Biochemist: The target is the C-terminal domain of a BclA-like protein from Eubacteriales.

Target sequence: MNTAVFTVNQPGIYYAAFHGTFAPVSNSAFPMGLSVYLQQNGAAVPGAGAQYTFQSASGMENLSFSQMIEITAVPAALQVTGSGGRFLYADVGLTIQRLGSAS

Starting binder, an 84-residue miniprotein: SYFESKGIREGLDDSPLPFAVVVDGVVVDYSVSFLEEKDGKMVFDIEFAYGDRSVTYRVETNDAEELERLIVEYAKKAVKELLA

Backbone model:
Amino acid sequence: MNTAVFTVNQPGIYYAAFHGTFAPVSNSAFPMGLSVYLQQNGAAVPGAGAQYTFQSASGMENLSFSQMIEITAVPAALQVTGSGGRFLYADVGLTIQRLGSAS
Amino acid sequence: SYFESKGIREGLDDSPLPFAVVVDGVVVDYSVSFLEEKDGKMVFDIEFAYGDRSVTYRVETNDAEELERLIVEYAKKAVKELLA
């Protein structure tokens, strides 16, 4: 499986939006906190993420977030990382819109 | 279940999540490169992968929601090519 990446080759101010569906694996310890968050070149983007705490193995949640971000150094690799436990995922995607020039 | 119909996969803790679209039960991974702005539009290459095969499409749009729709629409074309 290839790690999907969203590569940006032009500096700017961007709107970025993420969606995905998440669930805990059945043998998890509960409560299980899950955090999904945007990374730019491997560094977390402050404020760009979503969190949910699963109370049982039957939990399923759609998680999404959006953020205006500034990209000043290119190429910039945008990726979304999940952490906090073992989880299942589906229907994960990221989209962007360039809003203008970076300062 | 509803979740299972979306092509469930297990995530690795603290690792990037692959982006994907599900087309008729087939999970197709994708990656996107924003190449340049041309005539007021963003120009993207969208690469779809299934197994060891991949295909790339070039699209233009200045709207994030349109880009999402184009990814889904080109995923359908990609499945036909990658599973052919």
């Amino acid at each position: 499986m290839n790690t999907a990446v969203f590569t940006v080759n032009q500096p700017g101010i961007y709107y970025a939006a993420f969606h995905g569906t998440f669930a805990p694996v059945s043998n998890s310890a509960f409560p299980m906190g899950l955090s999904v968050y945007l990374q730019q070149n491997g560094a977390a983007v402050p404020g760009a993420g979503a969190q949910y705490t699963f109370q049982s193995a039957s939990g399923m949640e759609n998680l999404s977030f959006s953020q205006m971000i500034e990209i000043t150094a290119v190429p910039a690799a945008l990726q979304v990382t999940g952490s906090g436990g073992r989880f299942l995922y589906a229907d994960v995607g990221l989209t962007i819109q360039r809003l203008g020039s970076a300062s | 279940s509803y979740f299972e119909s979306k092509g469930i996969r297990e995530g690795l803790d603290d690792s990037p999540l692959p982006f994907a679209v599900v087309v008729d039960g087939v999970v197709v991974d994708y990656s996107v490169s924003f190449l340049e702005e041309k005539d007021g539009k963003m120009v993207f290459d969208i690469e779809f992968a299934y197994g060891d095969r991949s295909v790339t499409y070039r699209v233009e749009t200045n709207d994030a929601e349109e880009l999402e729709r184009l990814i889904v629409e080109y995923a359908k074309k990609a499945v036909k090519e990658l599973l052919a």

What is the site like?

Structural biologist: It is mostly beta strands, with backbone available for hydrogen bonding and nonpolar side chains such as the target's Phe6, Phe22, Tyr89 and Ile96. All structures and outcomes here are computed, with none measured in an experiment.

Biochemist: What does Y30Q do to the starting binder?

Structural biologist: Predicted binding is far weaker. The binder's Tyr30, in its second strand, only grazes the target's Val92, Gly93 and Leu94, and the glutamine design has no reliable placement. Such light contact hardly explains the loss; the ring may support the binder's own fold.

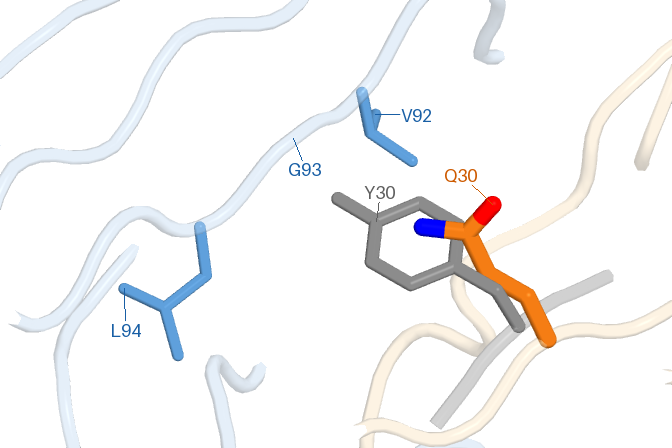
Y30Q near the target's Val92, Gly93 and Leu94, with the old side chain gray, the new one orange and target residues blue. Only one of the repeated predictions is pictured each time, with dashes for its possible hydrogen bonds; the description keeps to bonds found in a majority of the models.

Biochemist: And R9F/I71D?

Structural biologist: The modelled interaction gets much weaker, with no dependable pose. The binder's loop residue Arg9 originally lies against the target's Tyr89 and pairs with its backbone. Ile71, in the second helix, has no lasting target contact, but a charge there could disturb the binder's core. Either substitution could be responsible.

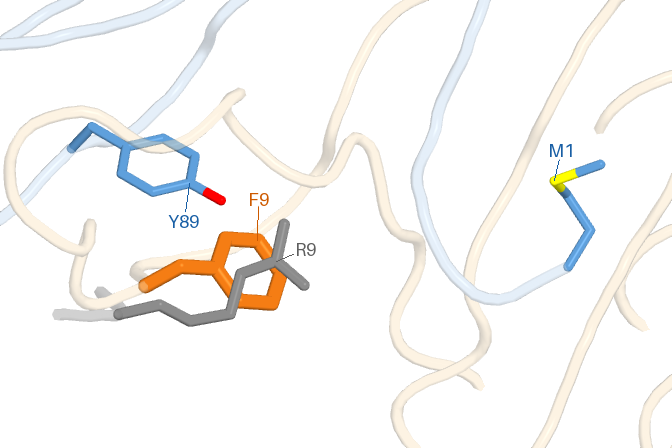
R9F with the target's Met1 and Tyr89.

Biochemist: How about F3V/K6N, in the first helix?

Structural biologist: Predicted binding is about the same, so neither is kept. The binder's Phe3 covers a target patch including Thr21, Phe22, Met60 and Tyr89, whereas Val3 makes a backbone hydrogen bond with the target's Gly93. Binder position 6 is marginal with either residue. The new bond may offset the lost packing.

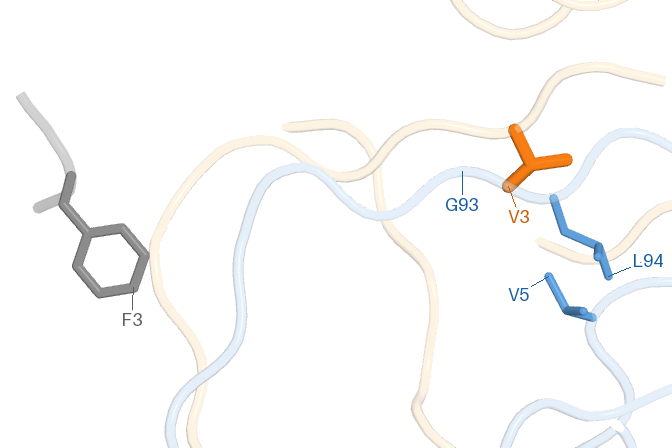
F3V with the target's Val5, Gly93 and Leu94, the old binder laid onto the new pose.

Biochemist: What happens with D14G?

Structural biologist: Predicted binding is stronger, making this the best design so far. Both aspartate and glycine at this binder loop position bond to the target's Gly82, backbone to backbone. Elsewhere, the binder's Phe34 gains contact with the target's Ile96. Glycine may let the loop settle more easily, though the local contacts don't show why.

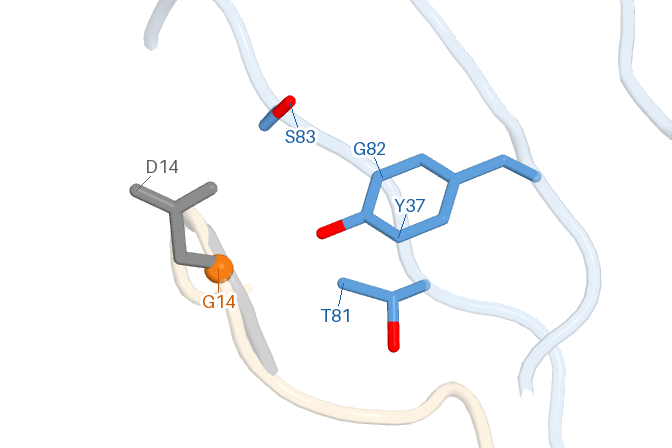
D14G with the target's Thr81, Gly82 and Ser83.

Biochemist: With Gly14 in place, what about G7E/R9V?

Structural biologist: That design is expected to be a much weaker binder. Glu7, like the glycine, just brushes the target's Tyr89 and Ala90, and Val9 keeps arginine's backbone bond and packing with Tyr89. However, the binder's Phe3 loses the target's Phe22 and Tyr89. Replacing a flexible glycine or adding branched valine could strain the loop.

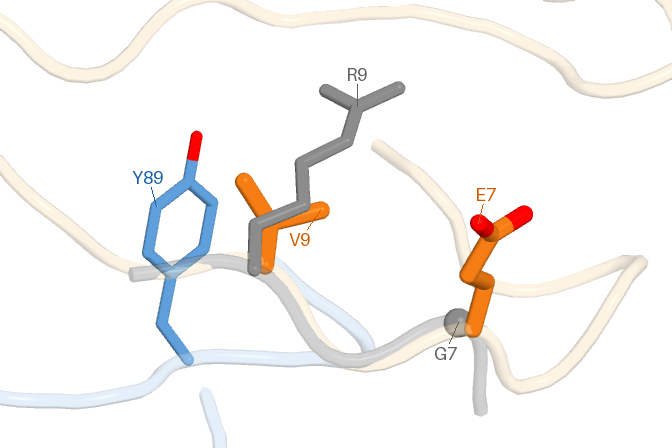
G7E/R9V beside the target's Tyr89.

Biochemist: What comes of Y30H/A64L?

Structural biologist: Predicted binding is far weaker, and the placement becomes uncertain. The binder's Ala64, in the second helix, nestles against the target's Tyr15, Thr95, Ile96 and Gln97, where leucine may be too bulky. But replacing the binder's Tyr30 is already costly alone, so I can't assign the loss.

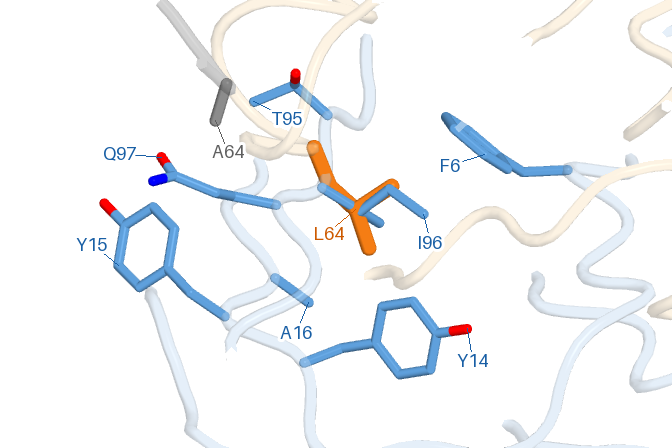
A64L with the target's Tyr15, Thr95, Ile96 and Gln97, the variant laid onto the earlier design's pose.

Biochemist: And F3L/L17F?

Structural biologist: The modelled interaction gets far weaker. Of Phe3's target patch, Leu3 retains only Thr21 and Met60. The binder's loop residue Leu17 sits among the target's Phe22, Val80, Phe87, Tyr89 and Val92; phenylalanine keeps these and adds Phe18 and Thr81. Nearby, the binder's Phe19 loses its backbone bond to the target's Thr3. The larger ring may displace the loop, though it isn't tested alone.

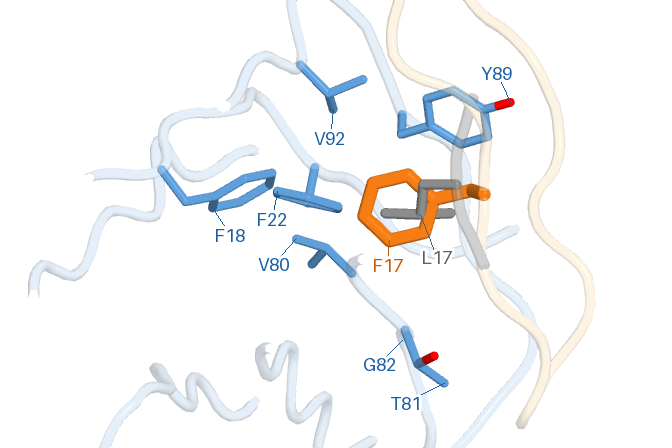
L17F among the target's Phe18, Phe22, Val80, Tyr89 and Val92.

Biochemist: What does L35A do?

Structural biologist: Predicted binding is much weaker. The binder's Leu35, in the second strand, merely skims the target's Asn9, yet the alanine design finds no convincing pose. The interface contacts don't account for this.

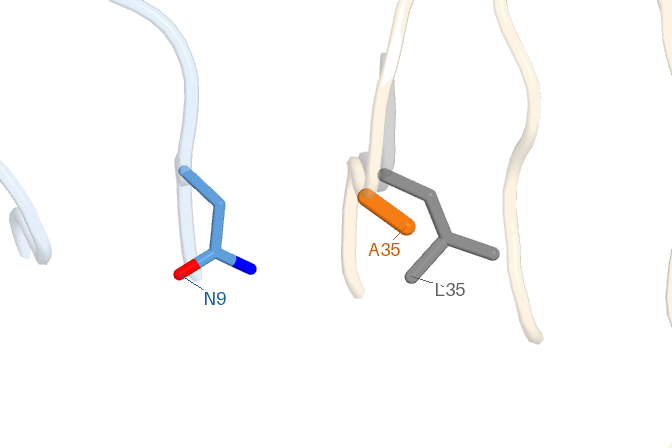
L35A beside the target's Asn9.

Biochemist: How does L17N fare?

Structural biologist: It is expected to be a far weaker binder. Asn17 gives up leucine's nonpolar contacts and backbone bond with the target's Val80, leaving a hydrogen bond from its backbone to the target's Tyr89. The pose shifts, and the binder's Pro16 moves against the target's Phe22 and Val80. A polar amide probably suits this greasy pocket poorly.

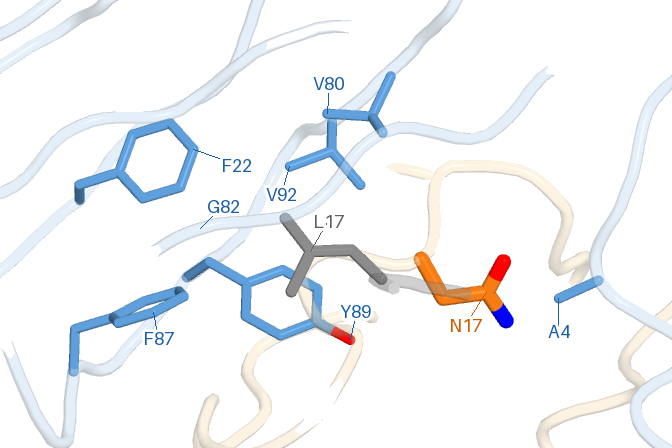
L17N with the target's Phe22, Val80, Phe87, Tyr89 and Val92.

Biochemist: And A64N?

Structural biologist: The modelled interaction gets weaker. Asn64 touches only the target's Thr95, losing alanine's other packing and the hydrogen bonds its backbone makes to Thr95 and Gln97. The binder's Leu67 also loses the target's Phe6. A small side chain seems to let this helix approach closely.

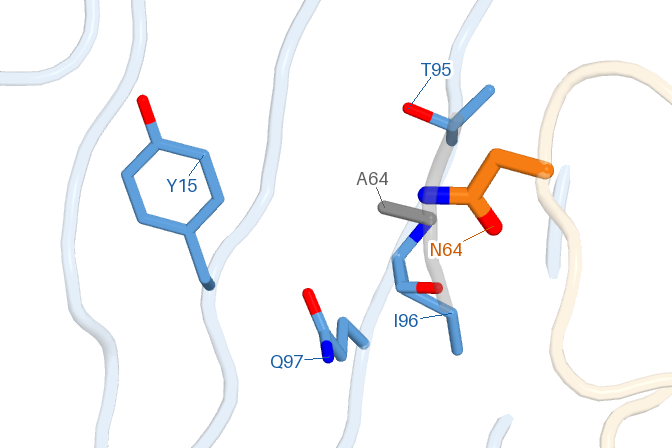
A64N with the target's Tyr15, Thr95, Ile96 and Gln97.

Biochemist: What about S5E/A20S?

Structural biologist: Predicted binding is stronger, and this becomes the best design so far. Binder position 5, in the first helix, makes no persistent target contact with either residue. Ser20, in the first strand, keeps alanine's backbone bond with the target's Val92. The contacts explain neither the gain nor which substitution provides it.

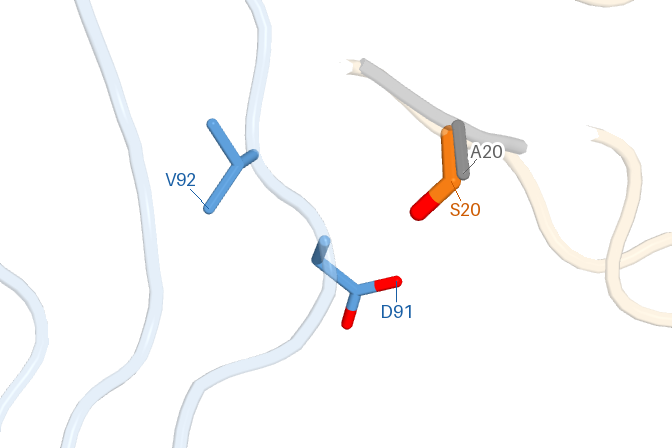
A20S with the target's Asp91 and Val92.

Biochemist: On that background, what does F34T do?

Structural biologist: Predicted binding is essentially unchanged, so Phe34 stays. In the binder's second strand, its ring touches the target's Val8, Tyr14, Ile96 and Arg98. Threonine retains only Val8 of these, but keeps backbone pairing with the target's Thr7 and adds hydrogen bonds to Asn9's backbone and Gln10. Polar bonds apparently compensate for lost packing.

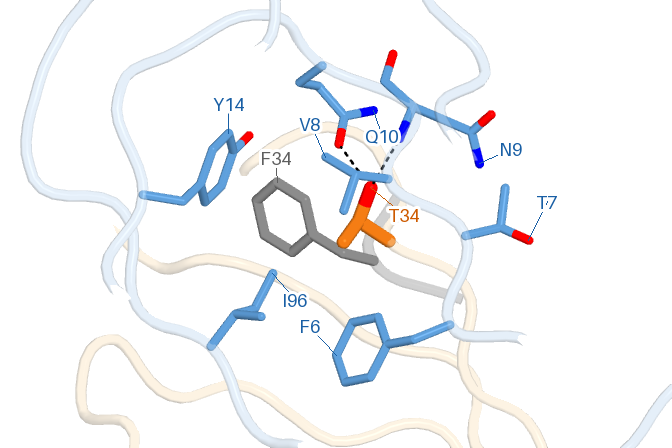
F34T with the target's Thr7, Val8, Asn9, Gln10, Tyr14 and Ile96.

Biochemist: And D63T?

Structural biologist: The modelled interaction stays about level, and the substitution isn't kept. In the binder's loop before the second helix, Thr63 rests against the target's Gln97, which aspartate scarcely reaches. Meanwhile the binder's Asn62 loses its hydrogen bond to Gln97, so the changes may cancel.

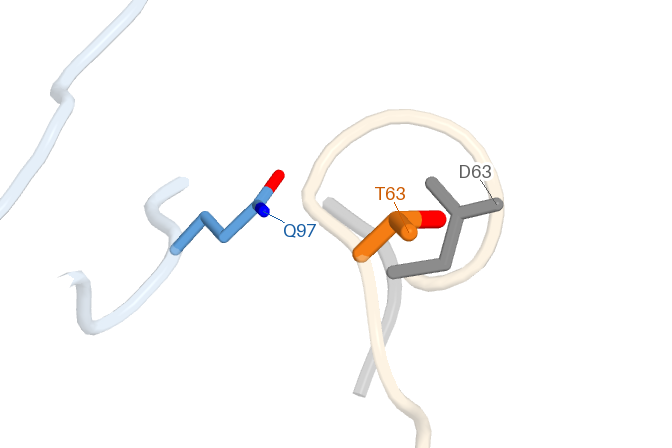
D63T beside the target's Gln97.

Biochemist: What happens with I8F?

Structural biologist: This design is expected to be a stronger binder and is now the best design so far. The binder's loop residue Ile8 touches only the target's Leu88, while phenylalanine also reaches Thr21, Phe22, Met60, Tyr89 and Ala90. It takes over much of that patch from the binder's Phe3, suggesting that a broad ring fits better from position 8.

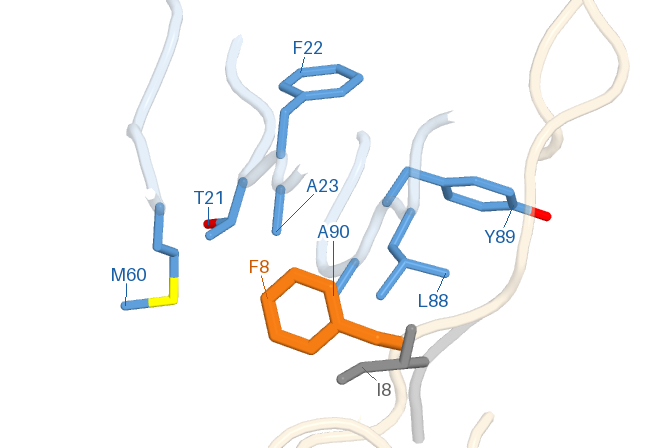
I8F with the target's Thr21, Phe22, Met60, Leu88, Tyr89 and Ala90.

Biochemist: Keeping Phe8, how about P18S/D29Y?

Structural biologist: Predicted binding is far weaker. The binder's loop residue Pro18 lies against the target's Thr3 and Tyr89; serine leaves only a hydrogen bond from its backbone to Tyr89. In the binder's second strand, Tyr29 loses aspartate's contact with Thr3, and the binder's Phe19 loses its backbone bond there. Either substitution may loosen the hold on the target's N-terminus.

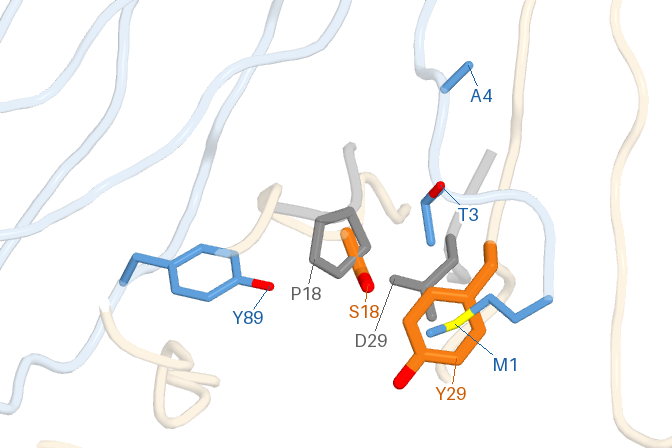
P18S/D29Y with the target's Met1, Thr3, Ala4 and Tyr89.

Biochemist: And R9G/S20A?

Structural biologist: The modelled interaction gets much weaker, with no trustworthy pose. Beforehand, the binder's Arg9 and Ser20 pair with the backbone of the target's Tyr89 and Val92, respectively. Earlier designs dock with Ala20, so I suspect Gly9, which removes the side chain lying against Tyr89, but it isn't isolated.

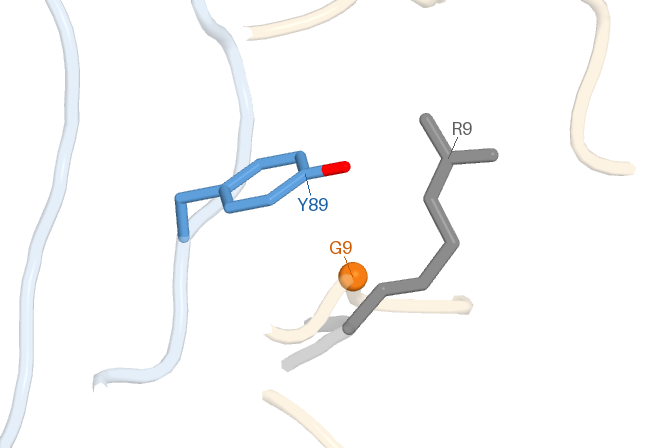
R9G beside the target's Tyr89.

Biochemist: What does Y30R/F34Y do?

Structural biologist: Predicted binding is far weaker. The binder's Arg30, like tyrosine, only brushes the target around Gly93 and Leu94. Tyr34 keeps phenylalanine's contacts and adds a hydrogen bond to the target's Gln10, while the binder's Ser31 loses one to the target's Val5. The earlier Y30Q result points toward position 30, without clearing Tyr34.

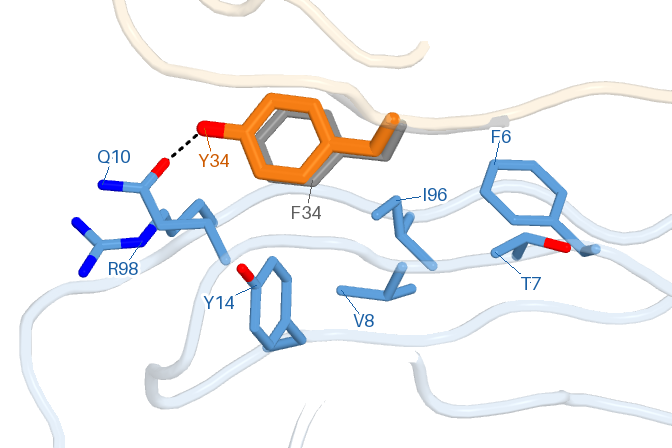
F34Y with the target's Val8, Gln10, Tyr14, Ile96 and Arg98.

Biochemist: Which design is best overall?

Structural biologist: The one carrying S5E/I8F/D14G/A20S. Its predicted binding is far stronger than the starting binder's, and its interface is modelled with confidence.

Final sequence: SYFEEKGFREGLDGSPLPFSVVVDGVVVDYSVSFLEEKDGKMVFDIEFAYGDRSVTYRVETNDAEELERLIVEYAKKAVKELLA

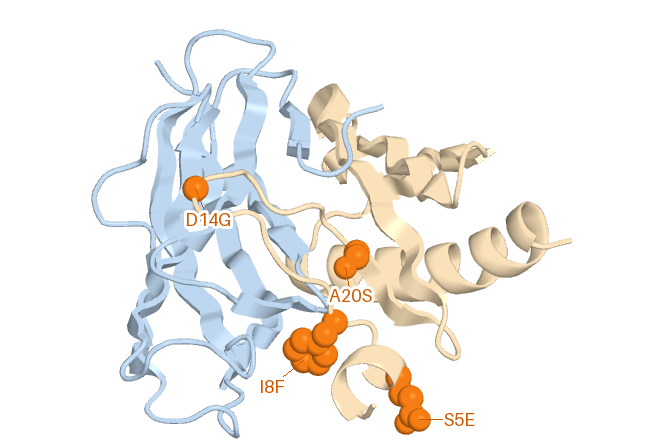
The final complex, with the target pale blue, the binder pale orange and side chains that differ from the start as orange spheres.

Biochemist: So what does this target want from a binder?

Structural biologist: The predictions favor extensive backbone pairing, with binder positions 9, 11, 14, 17 and 20 along the target's Val80 to Val92 stretch, and 19, 32 and 34 along Thr3 to Asn9. Nonpolar side chains fill in around it: an aromatic ring at binder position 8 over the target's Phe22 and Tyr89, leucine at 17 in the neighboring pocket, and Phe19 and Phe44 against the target's Phe6. The binder's Glu10 and Glu37 add salt bridges to the target's Arg86 and Arg98, though neither is varied.

They also favor glycine at binder position 14, a small residue at 64, and Glu5 with Ser20 as a pair, while 34 accepts phenylalanine or threonine. They argue against a polar residue at 17 and against replacing Tyr30 or Leu35, however slight their target contacts. The binder's Arg9 and Pro18 look safer left alone, although that evidence comes only from paired substitutions.